# Substitutions in a minibinder against an ArpU family transcriptional regulator

The starting design is a helical minibinder of 88 residues. It lies mainly with its second and third helices against the target, an ArpU family transcriptional regulator from Chryseobacterium. All structures and binding effects here are computed, not measured.

Target sequence: MLNTLMHAQLKNIYNGKIDSVIIKNFSYQDRETSTVNDEIESTRVILLSSKKLTEIQIKKLDELLKSKKSYIKQRALLSHFNKKIEYFFNGNKIQDITISSMTKNITIYREEKCIYKAKMSFFLEKGIKNLEK

Starting binder sequence: MIEFLLKIIEDILKAYPDESLKDLKNDFKNFKDYVEKEIKEKGKLSKSERFEIYLVMYQLLSEFVKILGEEPENVKKAKKMLKKEMKQ

In silico complex, binder last:
């Protein structure tokens, strides 16, 4: 029972090796398409800012992500994002966290699979913003 | 147009009191609050910001249809308007 609760509560936390964490912010730009029958075929994100976190900031981020205060009890349904937190080890991206400032959704990807979805509280949103300077 | 579409989506969601839509309605509320704050603070939104807003509106309506299991005519019309706006 304790092991099950620990796994469920830690599902949003990466426990492997990390050598860098980068916070990125994006804007959106549609790809030009020219057909009469075009649907929304693709979206293009444009990098607005990129910040590598210090070791102290990585520890603070870890504490934020582990805190129960960081999440609201609500299903996160939408996939929109305008912020990413990228985790690297040995030049490989091992985890993506996507965040939407519009819907307050936070999603964690490992090996390109969604492993955790949640709704951010104001506490988490403010904590992450403080890491960006 | 953004404020017009916000009102349309708000009215669509209000017409369906289904508990299965509770989380989507909360997503819309957070989204609406964000957009109204941005308009108030910036006055004029860039083409990129407007596209992003229309994209989220489209995702909201698509998820609405998925949860409801049908696509009402007013939703279909709103999605058409969004596609047109996003092509510009």
């Amino acid at each position: 029972m304790l092991n099950t609760l620990m796994h469920a509560q830690l599902k949003n936390i990466y426990n492997g090796k990390i050598d860098s964490v980068i916070i990125k912010n994006f804007s959106y730009q549609d790809r030009e398409t020219s057909t009469v029958n075009d649907e929304i075929e693709s979206t293009r994100v444009i990098l607005l800012s990129s910040k590598k976190l210090t070791e102290i900031q990585i520890k603070k981020l870890d504490e934020l992500l582990k805190s129960k205060k960081s999440y609201i009890k609500q299903r996160a349904l939408l996939s929109h994002f305008n912020k990413k937190i990228e985790y690297f080890f040995n030049g490989n991206k091992i985890q993506d966290i996507t965040i939407s400032s519009m819907t307050k959704n936070i999603t964690i990807y490992r090996e390109e699979k969604c492993i955790y979805k949640a709704k951010m509280s104001f506490f988490l949103e403010k904590g992450i913003k403080n890491l960006e300077k | 147009m953004i404020e017009f579409l916000l009102k349309i989506i708000e009215d669509i969601l209000k017409a369906y009191p289904d508990e299965s839509l509770k989380d989507l309605k909360n997503d819309f509320k957070n989204f609406k609050d964000y957009v109204e704050k941005e308009i108030k603070e910036k006055g004029k939104l860039s083409k990129s910001e407007r596209f992003e807003i229309y994209l989220v509106m489209y995702q909201l309506l698509s998820e609405f249809v998925k949860i409801l299991g049908e696509e009402p005519e007013n939703v279909k019309k709103a999605k058409k308007m969004l596609k047109k706006e996003m092509k510009q």

Binder helix 2 follows the target's loops: Asp23 meets target Gln74 and Arg75, Asp27 forms a salt bridge with target Lys119, and Phe31 and Tyr34 rest against target Met102. On helix 3, Phe51 covers target Tyr28, Asp30 and Thr43, while Glu52 hydrogen-bonds to target His80 and Asn82.

Every substitution is made in the binder, on the best design so far, called the baseline.

## Glutamate 52 to glutamine, methionine 86 to arginine

Compared with the baseline, this design shows a loss of predicted affinity. Binder Gln52 keeps the hydrogen bond to target His80 but loses the one to Asn82. On helix 4, Arg86 trades contact with target Ile40 for a salt bridge to Asp30. Either exchange could be responsible.

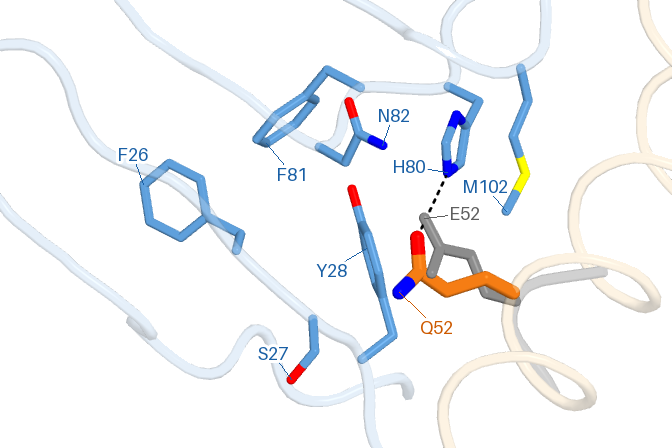
Glutamate 52 to glutamine near target His80 and Asn82, with the old side chain gray, the new one orange and target residues blue. Each close-up shows one of several predicted models, with close polar atoms joined by dashes; the text counts only contacts that most of the models share.

## Aspartate 23 to glutamate, lysine 83 to asparagine, lysine 87 to histidine

The binding prediction is a loss. The longer binder Glu23 forms a salt bridge with target Arg75 but gives up hydrogen bonds to Gln74 and the Arg75 backbone, perhaps a poor trade. Binder His87 gains a hydrogen bond to target Ser42, and position 83 makes no lasting contact.

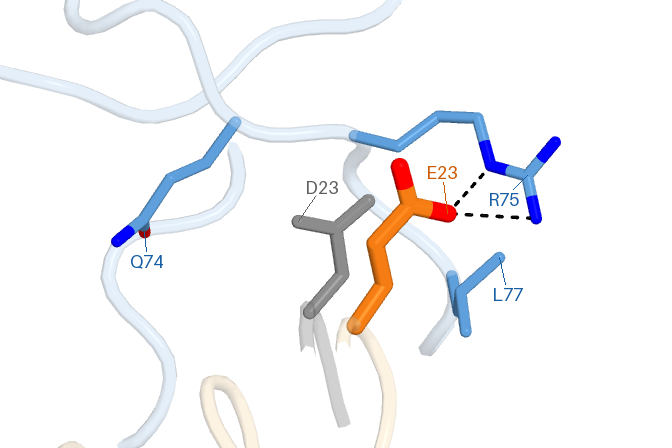
Aspartate 23 to glutamate beside target Gln74, Arg75 and Leu77.

## Lysine 22 to glutamate, serine 48 to arginine, leucine 60 to methionine

This combination is predicted to be affinity-enhancing. The substituted residues explain little: Glu22 has no stable contact, Arg48 loses serine's hydrogen bond to target Tyr28, and Met60 meets target Leu78 as leucine does. The benefit may arise elsewhere, as binder Asp23 now pairs with target Arg75 and binder Asp27 bonds to the backbone of target Leu77. All three substitutions enter the baseline.

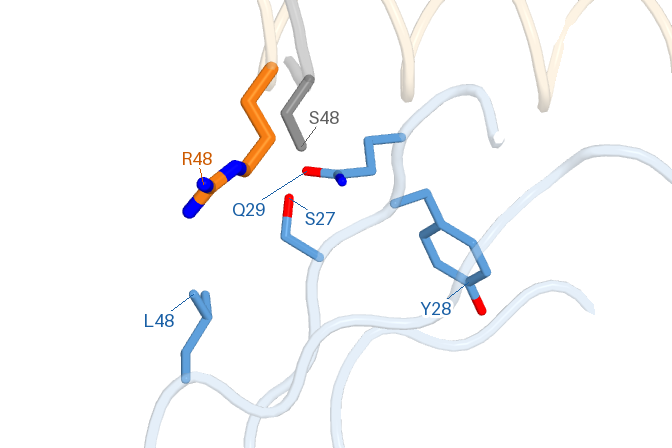
Serine 48 to arginine beside target Ser27, Tyr28, Gln29 and Leu48.

## Glutamate 52 to phenylalanine, tyrosine 58 to tryptophan

Versus the new baseline, this variant is expected to be much the weaker binder. Binder Phe52 touches target His80 and Asn82 but cannot reproduce glutamate's hydrogen bonds to them. That plausibly outweighs the packing of binder Trp58 against target Ile40.

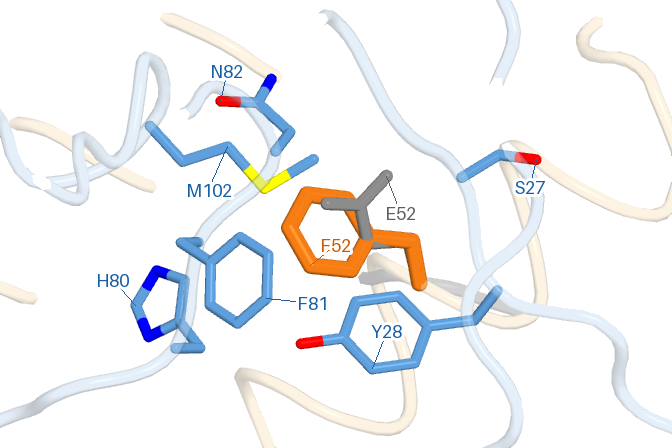
Glutamate 52 to phenylalanine among target Tyr28, His80, Asn82 and Met102.

## Phenylalanine 51 to leucine, methionine 60 to glutamate, lysine 83 to tyrosine

Relative to the baseline, this design shows a large loss of computed affinity. Binder Phe51 spans target Tyr28, Gln29, Asp30 and Thr43, whereas leucine reaches only Asp30. Binder Glu60 puts a charge against the nonpolar target Leu78. Both may hurt, despite new contacts from binder Tyr83 to target Thr35 and Ile40.

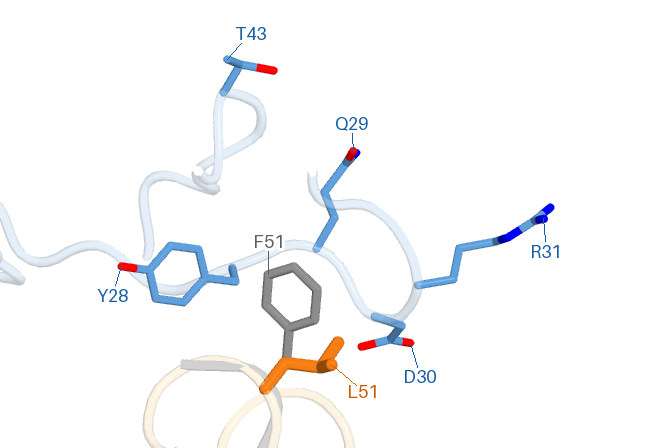
Phenylalanine 51 to leucine near target Tyr28, Asp30 and Thr43.

## Aspartate 23 to leucine, phenylalanine 51 to histidine

The modelled effect on binding is a large loss. Binder Leu23 gains contact with target Leu77 but forfeits the Arg75 salt bridge. Binder His51 loses target Thr43, suggesting that a smaller, more polar ring covers these strands less well.

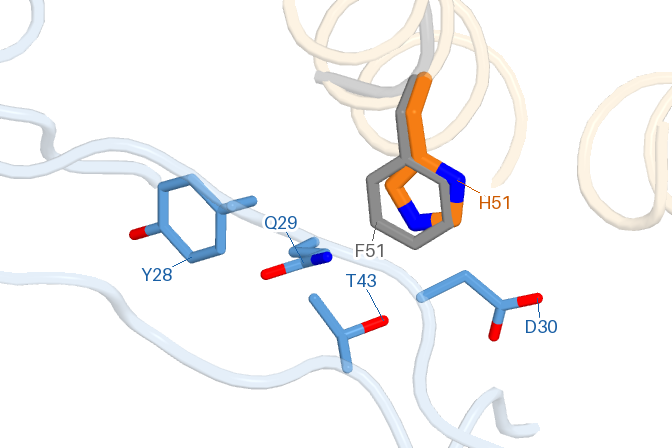
Phenylalanine 51 to histidine near target Tyr28, Gln29, Asp30 and Thr43.

## Asparagine 30 to histidine, glutamate 52 to glycine

The prediction classes this pair as strongly affinity-reducing. Binder His30 loses asparagine's hydrogen bonds to target Gln74 and Thr103, and Gly52 has no side chain to offer target His80 and Asn82. The binder shifts on the target, possibly because both helices lose a polar anchor.

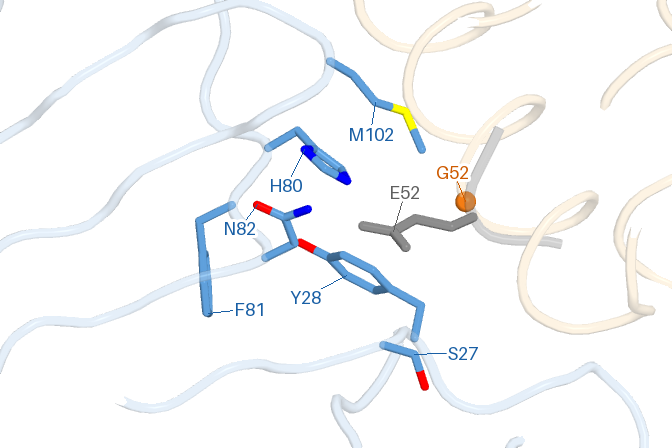
Glutamate 52 to glycine near target His80, Asn82 and Met102.

## Aspartate 23 to glutamine, methionine 60 to isoleucine

Against the baseline, this variant is predicted to bind far more weakly. Binder Gln23 replaces the salt bridge to target Arg75 with a hydrogen bond to its backbone. Ile60 still meets target Leu78, but binder Asp27 loses its bond to that residue's backbone, which may contribute.

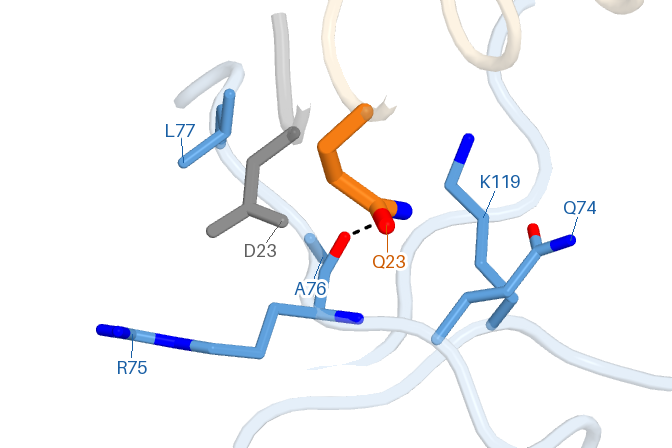
Aspartate 23 to glutamine beside target Gln74, Arg75 and Leu77.

## Aspartate 27 to glutamine, phenylalanine 51 to methionine

The binder carrying these substitutions shows a large drop in predicted affinity. Neutral Gln27 keeps a hydrogen bond to target Asn105 but loses the salt bridge to target Lys119 and the backbone bonds to Leu77 and Leu78. Binder Met51 retains only target Asp30, so both changes probably cost something.

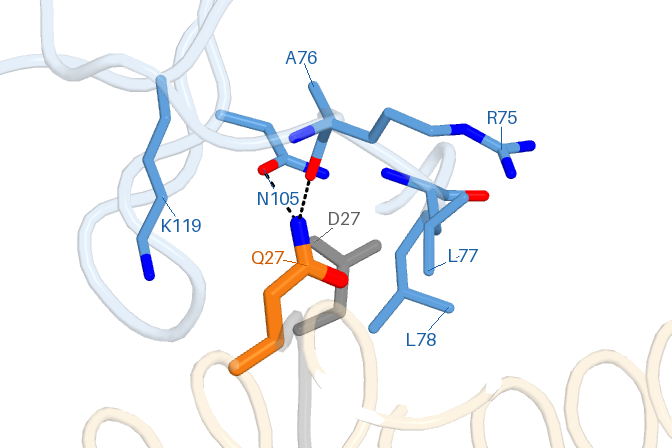
Aspartate 27 to glutamine among target Leu77, Leu78, Asn105 and Lys119.

## Asparagine 30 to leucine, glutamate 52 to arginine, methionine 86 to lysine

The binding prediction is a large loss. No reliable bound arrangement emerges, so any explanation rests on chemistry. The side chain of binder Leu30 cannot hydrogen-bond, and Arg52 brings extra length and the opposite charge to the site beside target His80.

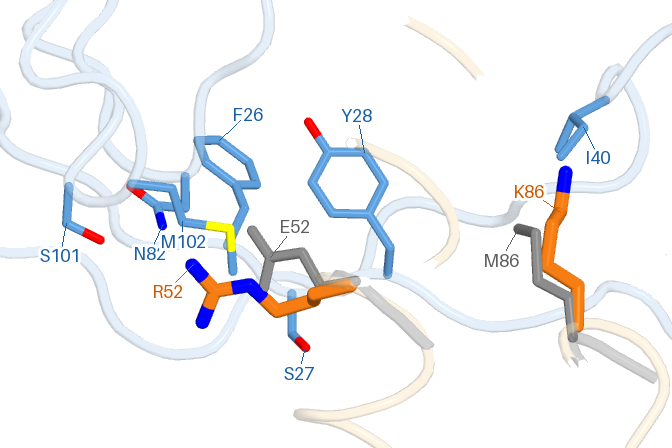
Glutamate 52 to arginine and methionine 86 to lysine, overlaid on the baseline pose near target Tyr28, Ile40 and Asn82.

## Phenylalanine 31 to glutamate, tyrosine 34 to leucine

This pair is computed to be strongly affinity-reducing, and the binder cannot be placed with confidence. In the baseline, both rings lie against target Met102. Methionine packs well against aromatic rings, so removing both and adding a charge plausibly dismantles a hydrophobic patch.

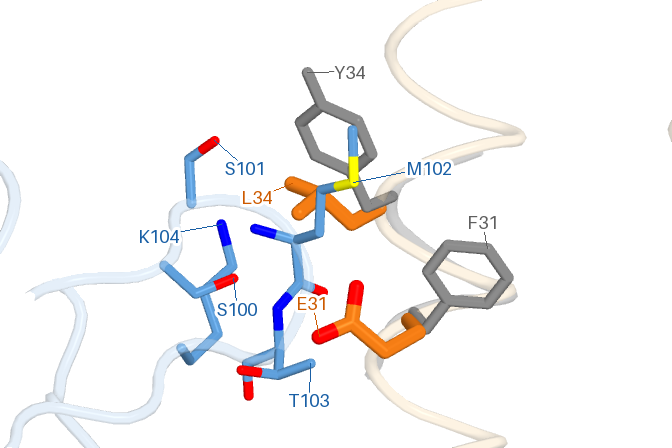
Phenylalanine 31 to glutamate and tyrosine 34 to leucine, overlaid on the baseline pose near target Ser101 and Met102.

## Tyrosine 34 to methionine, lysine 87 to tyrosine

Versus the baseline, this variant is expected to be the weaker binder. Met34 keeps target Met102 but loses Ser101, while binder Tyr87 only grazes target Ile40. Binder Leu24 and Asp27 also let go of target Leu77, suggesting that helix 2 sits less snugly.

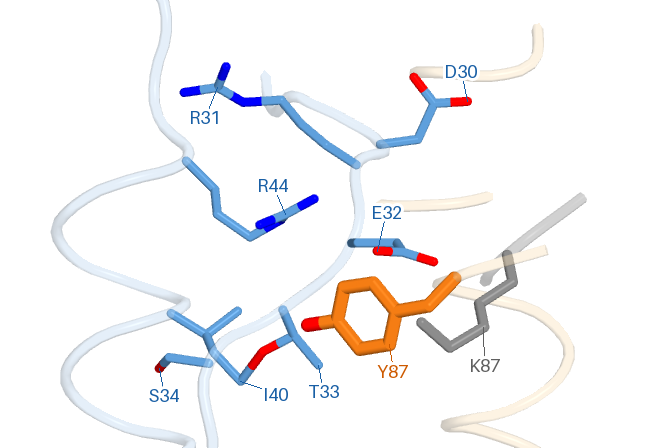
Lysine 87 to tyrosine near target Asp30, Ser34 and Ile40.

## Aspartate 23 to alanine, leucine 68 to methionine

Compared with the baseline, this design shows a gain in predicted affinity. The small binder Ala23 gives up a salt bridge and nestles against target Arg75 and Leu77. That arginine still has partners: binder Glu22 pairs with its charge, and binder Asn26 gains a hydrogen bond to its backbone, which may make the aspartate dispensable. Binder Met68 makes no stable target contact, though an indirect contribution is possible. Both substitutions carry forward.

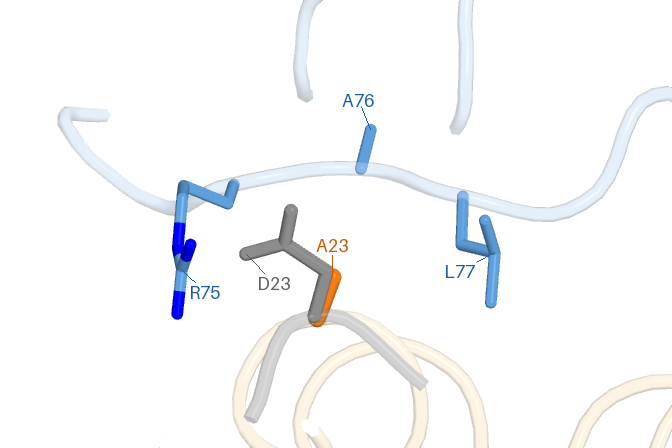
Aspartate 23 to alanine beside target Arg75, Ala76 and Leu77.

## Glutamate 22 to glutamine, leucine 24 to valine, aspartate 27 to asparagine

The modelled effect against this new baseline is a large loss of binding. Turning two acids into amides removes the salt bridges to target Arg75 and Lys119, although binder Asn27 still hydrogen-bonds to the latter. The bonds to the backbone of target Leu77 and Leu78 also go, and the shorter binder Val24 scarcely reaches Leu77. Charge and packing may both matter.

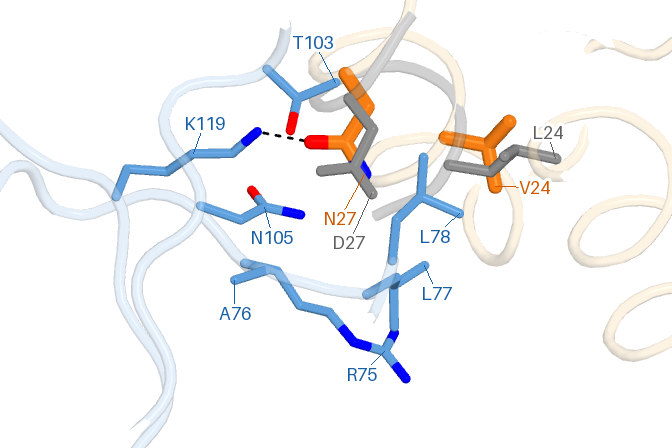
Aspartate 27 to asparagine and leucine 24 to valine near target Leu77, Leu78 and Lys119.

## Glutamate 22 to lysine, aspartate 27 to glutamate, glutamine 59 to leucine

This combination is predicted to be affinity-reducing. Binder Glu27 preserves aspartate's contacts, and Leu59 adds packing against target Ile40 and Leu78. The likelier costs are that binder Lys22 cannot pair with target Arg75 and that binder Asn30 loses its hold on target Thr103.

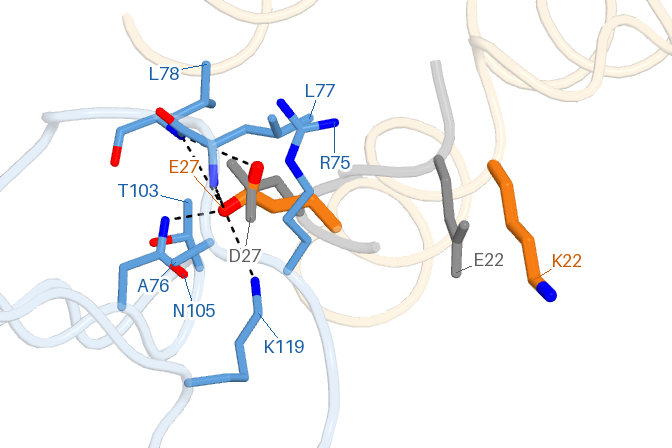
Aspartate 27 to glutamate and glutamate 22 to lysine near target Arg75, Asn105 and Lys119.

## Aspartate 27 to tyrosine, valine 56 to leucine, lysine 83 to asparagine

This variant is expected to bind far more weakly than the baseline, and it yields no dependable pose. A bulky, neutral binder Tyr27 probably cannot fill aspartate's polar site, and binder Leu56 may crowd target His80 and Met102. Binder position 83 is peripheral in the baseline.

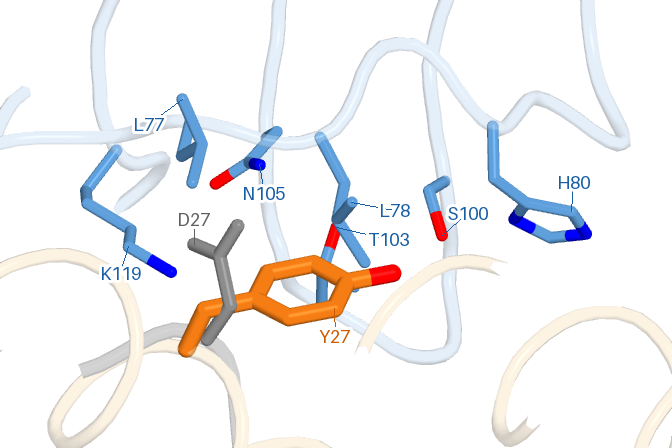
Aspartate 27 to tyrosine, overlaid on the baseline pose near target Leu77, Leu78, Asn105 and Lys119.

## Asparagine 30 to glutamine, glutamate 63 to isoleucine

Relative to the baseline, this design shows a large loss of computed affinity. Binder Gln30 still touches target Thr103 and Lys104 but misses the hydrogen bond to the Thr103 backbone, perhaps because it is too long. Binder position 63 switches from target Leu77 to Leu78, and binder Leu24 also loses target Leu77.

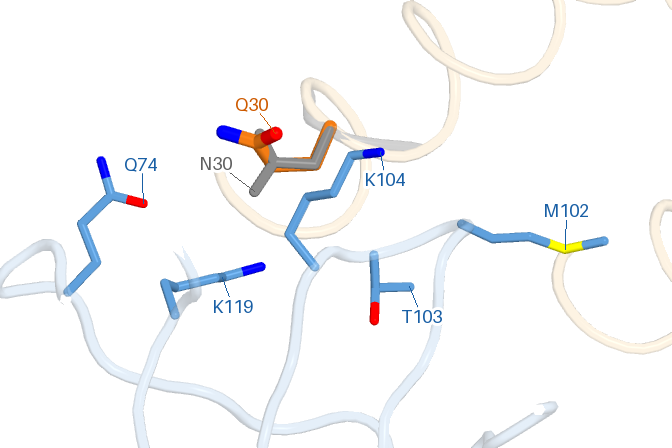
Asparagine 30 to glutamine beside target Thr103 and Lys104.

## The final design and what the target wants

The best design carries lysine 22 to glutamate, aspartate 23 to alanine, serine 48 to arginine, leucine 60 to methionine and leucine 68 to methionine. It is predicted to bind far better than the start, with a confidently modelled interface.

Final binder sequence: MIEFLLKIIEDILKAYPDESLEALKNDFKNFKDYVEKEIKEKGKLSKRERFEIYLVMYQMLSEFVKIMGEEPENVKKAKKMLKKEMKQ

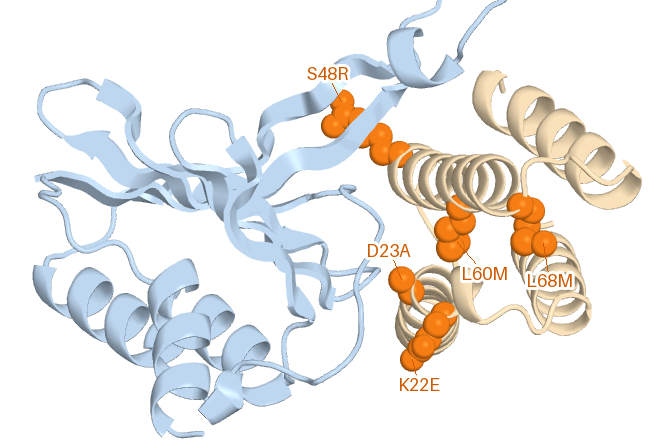
The final complex, with the target pale blue, the binder pale orange and side chains that differ from the start as orange spheres.

Because the substitutions come in groups, preferences at single positions are inferences. On binder helix 2, the predictions favor a carboxylate at 27, which can accept hydrogen bonds from the backbone of target Leu77 and Leu78 while pairing with Lys119. They also favor glutamate at 22 with alanine at 23 beside target Arg75, leucine at 24 against target Leu77, asparagine at 30 for the target Thr103 backbone, and aromatic rings at 31 and 34 around target Met102.

On binder helix 3, they favor phenylalanine at 51 across the target's strands, glutamate at 52 facing target His80, and a nonpolar methionine at 60 against target Leu78.

The designs predicted to fare poorly suggest what to avoid: removing the negative charge at binder positions 27 or 52, shrinking Phe51, replacing Asn30, or stripping the rings from around target Met102. New contacts at the edge of the interface do not appear to repay those losses.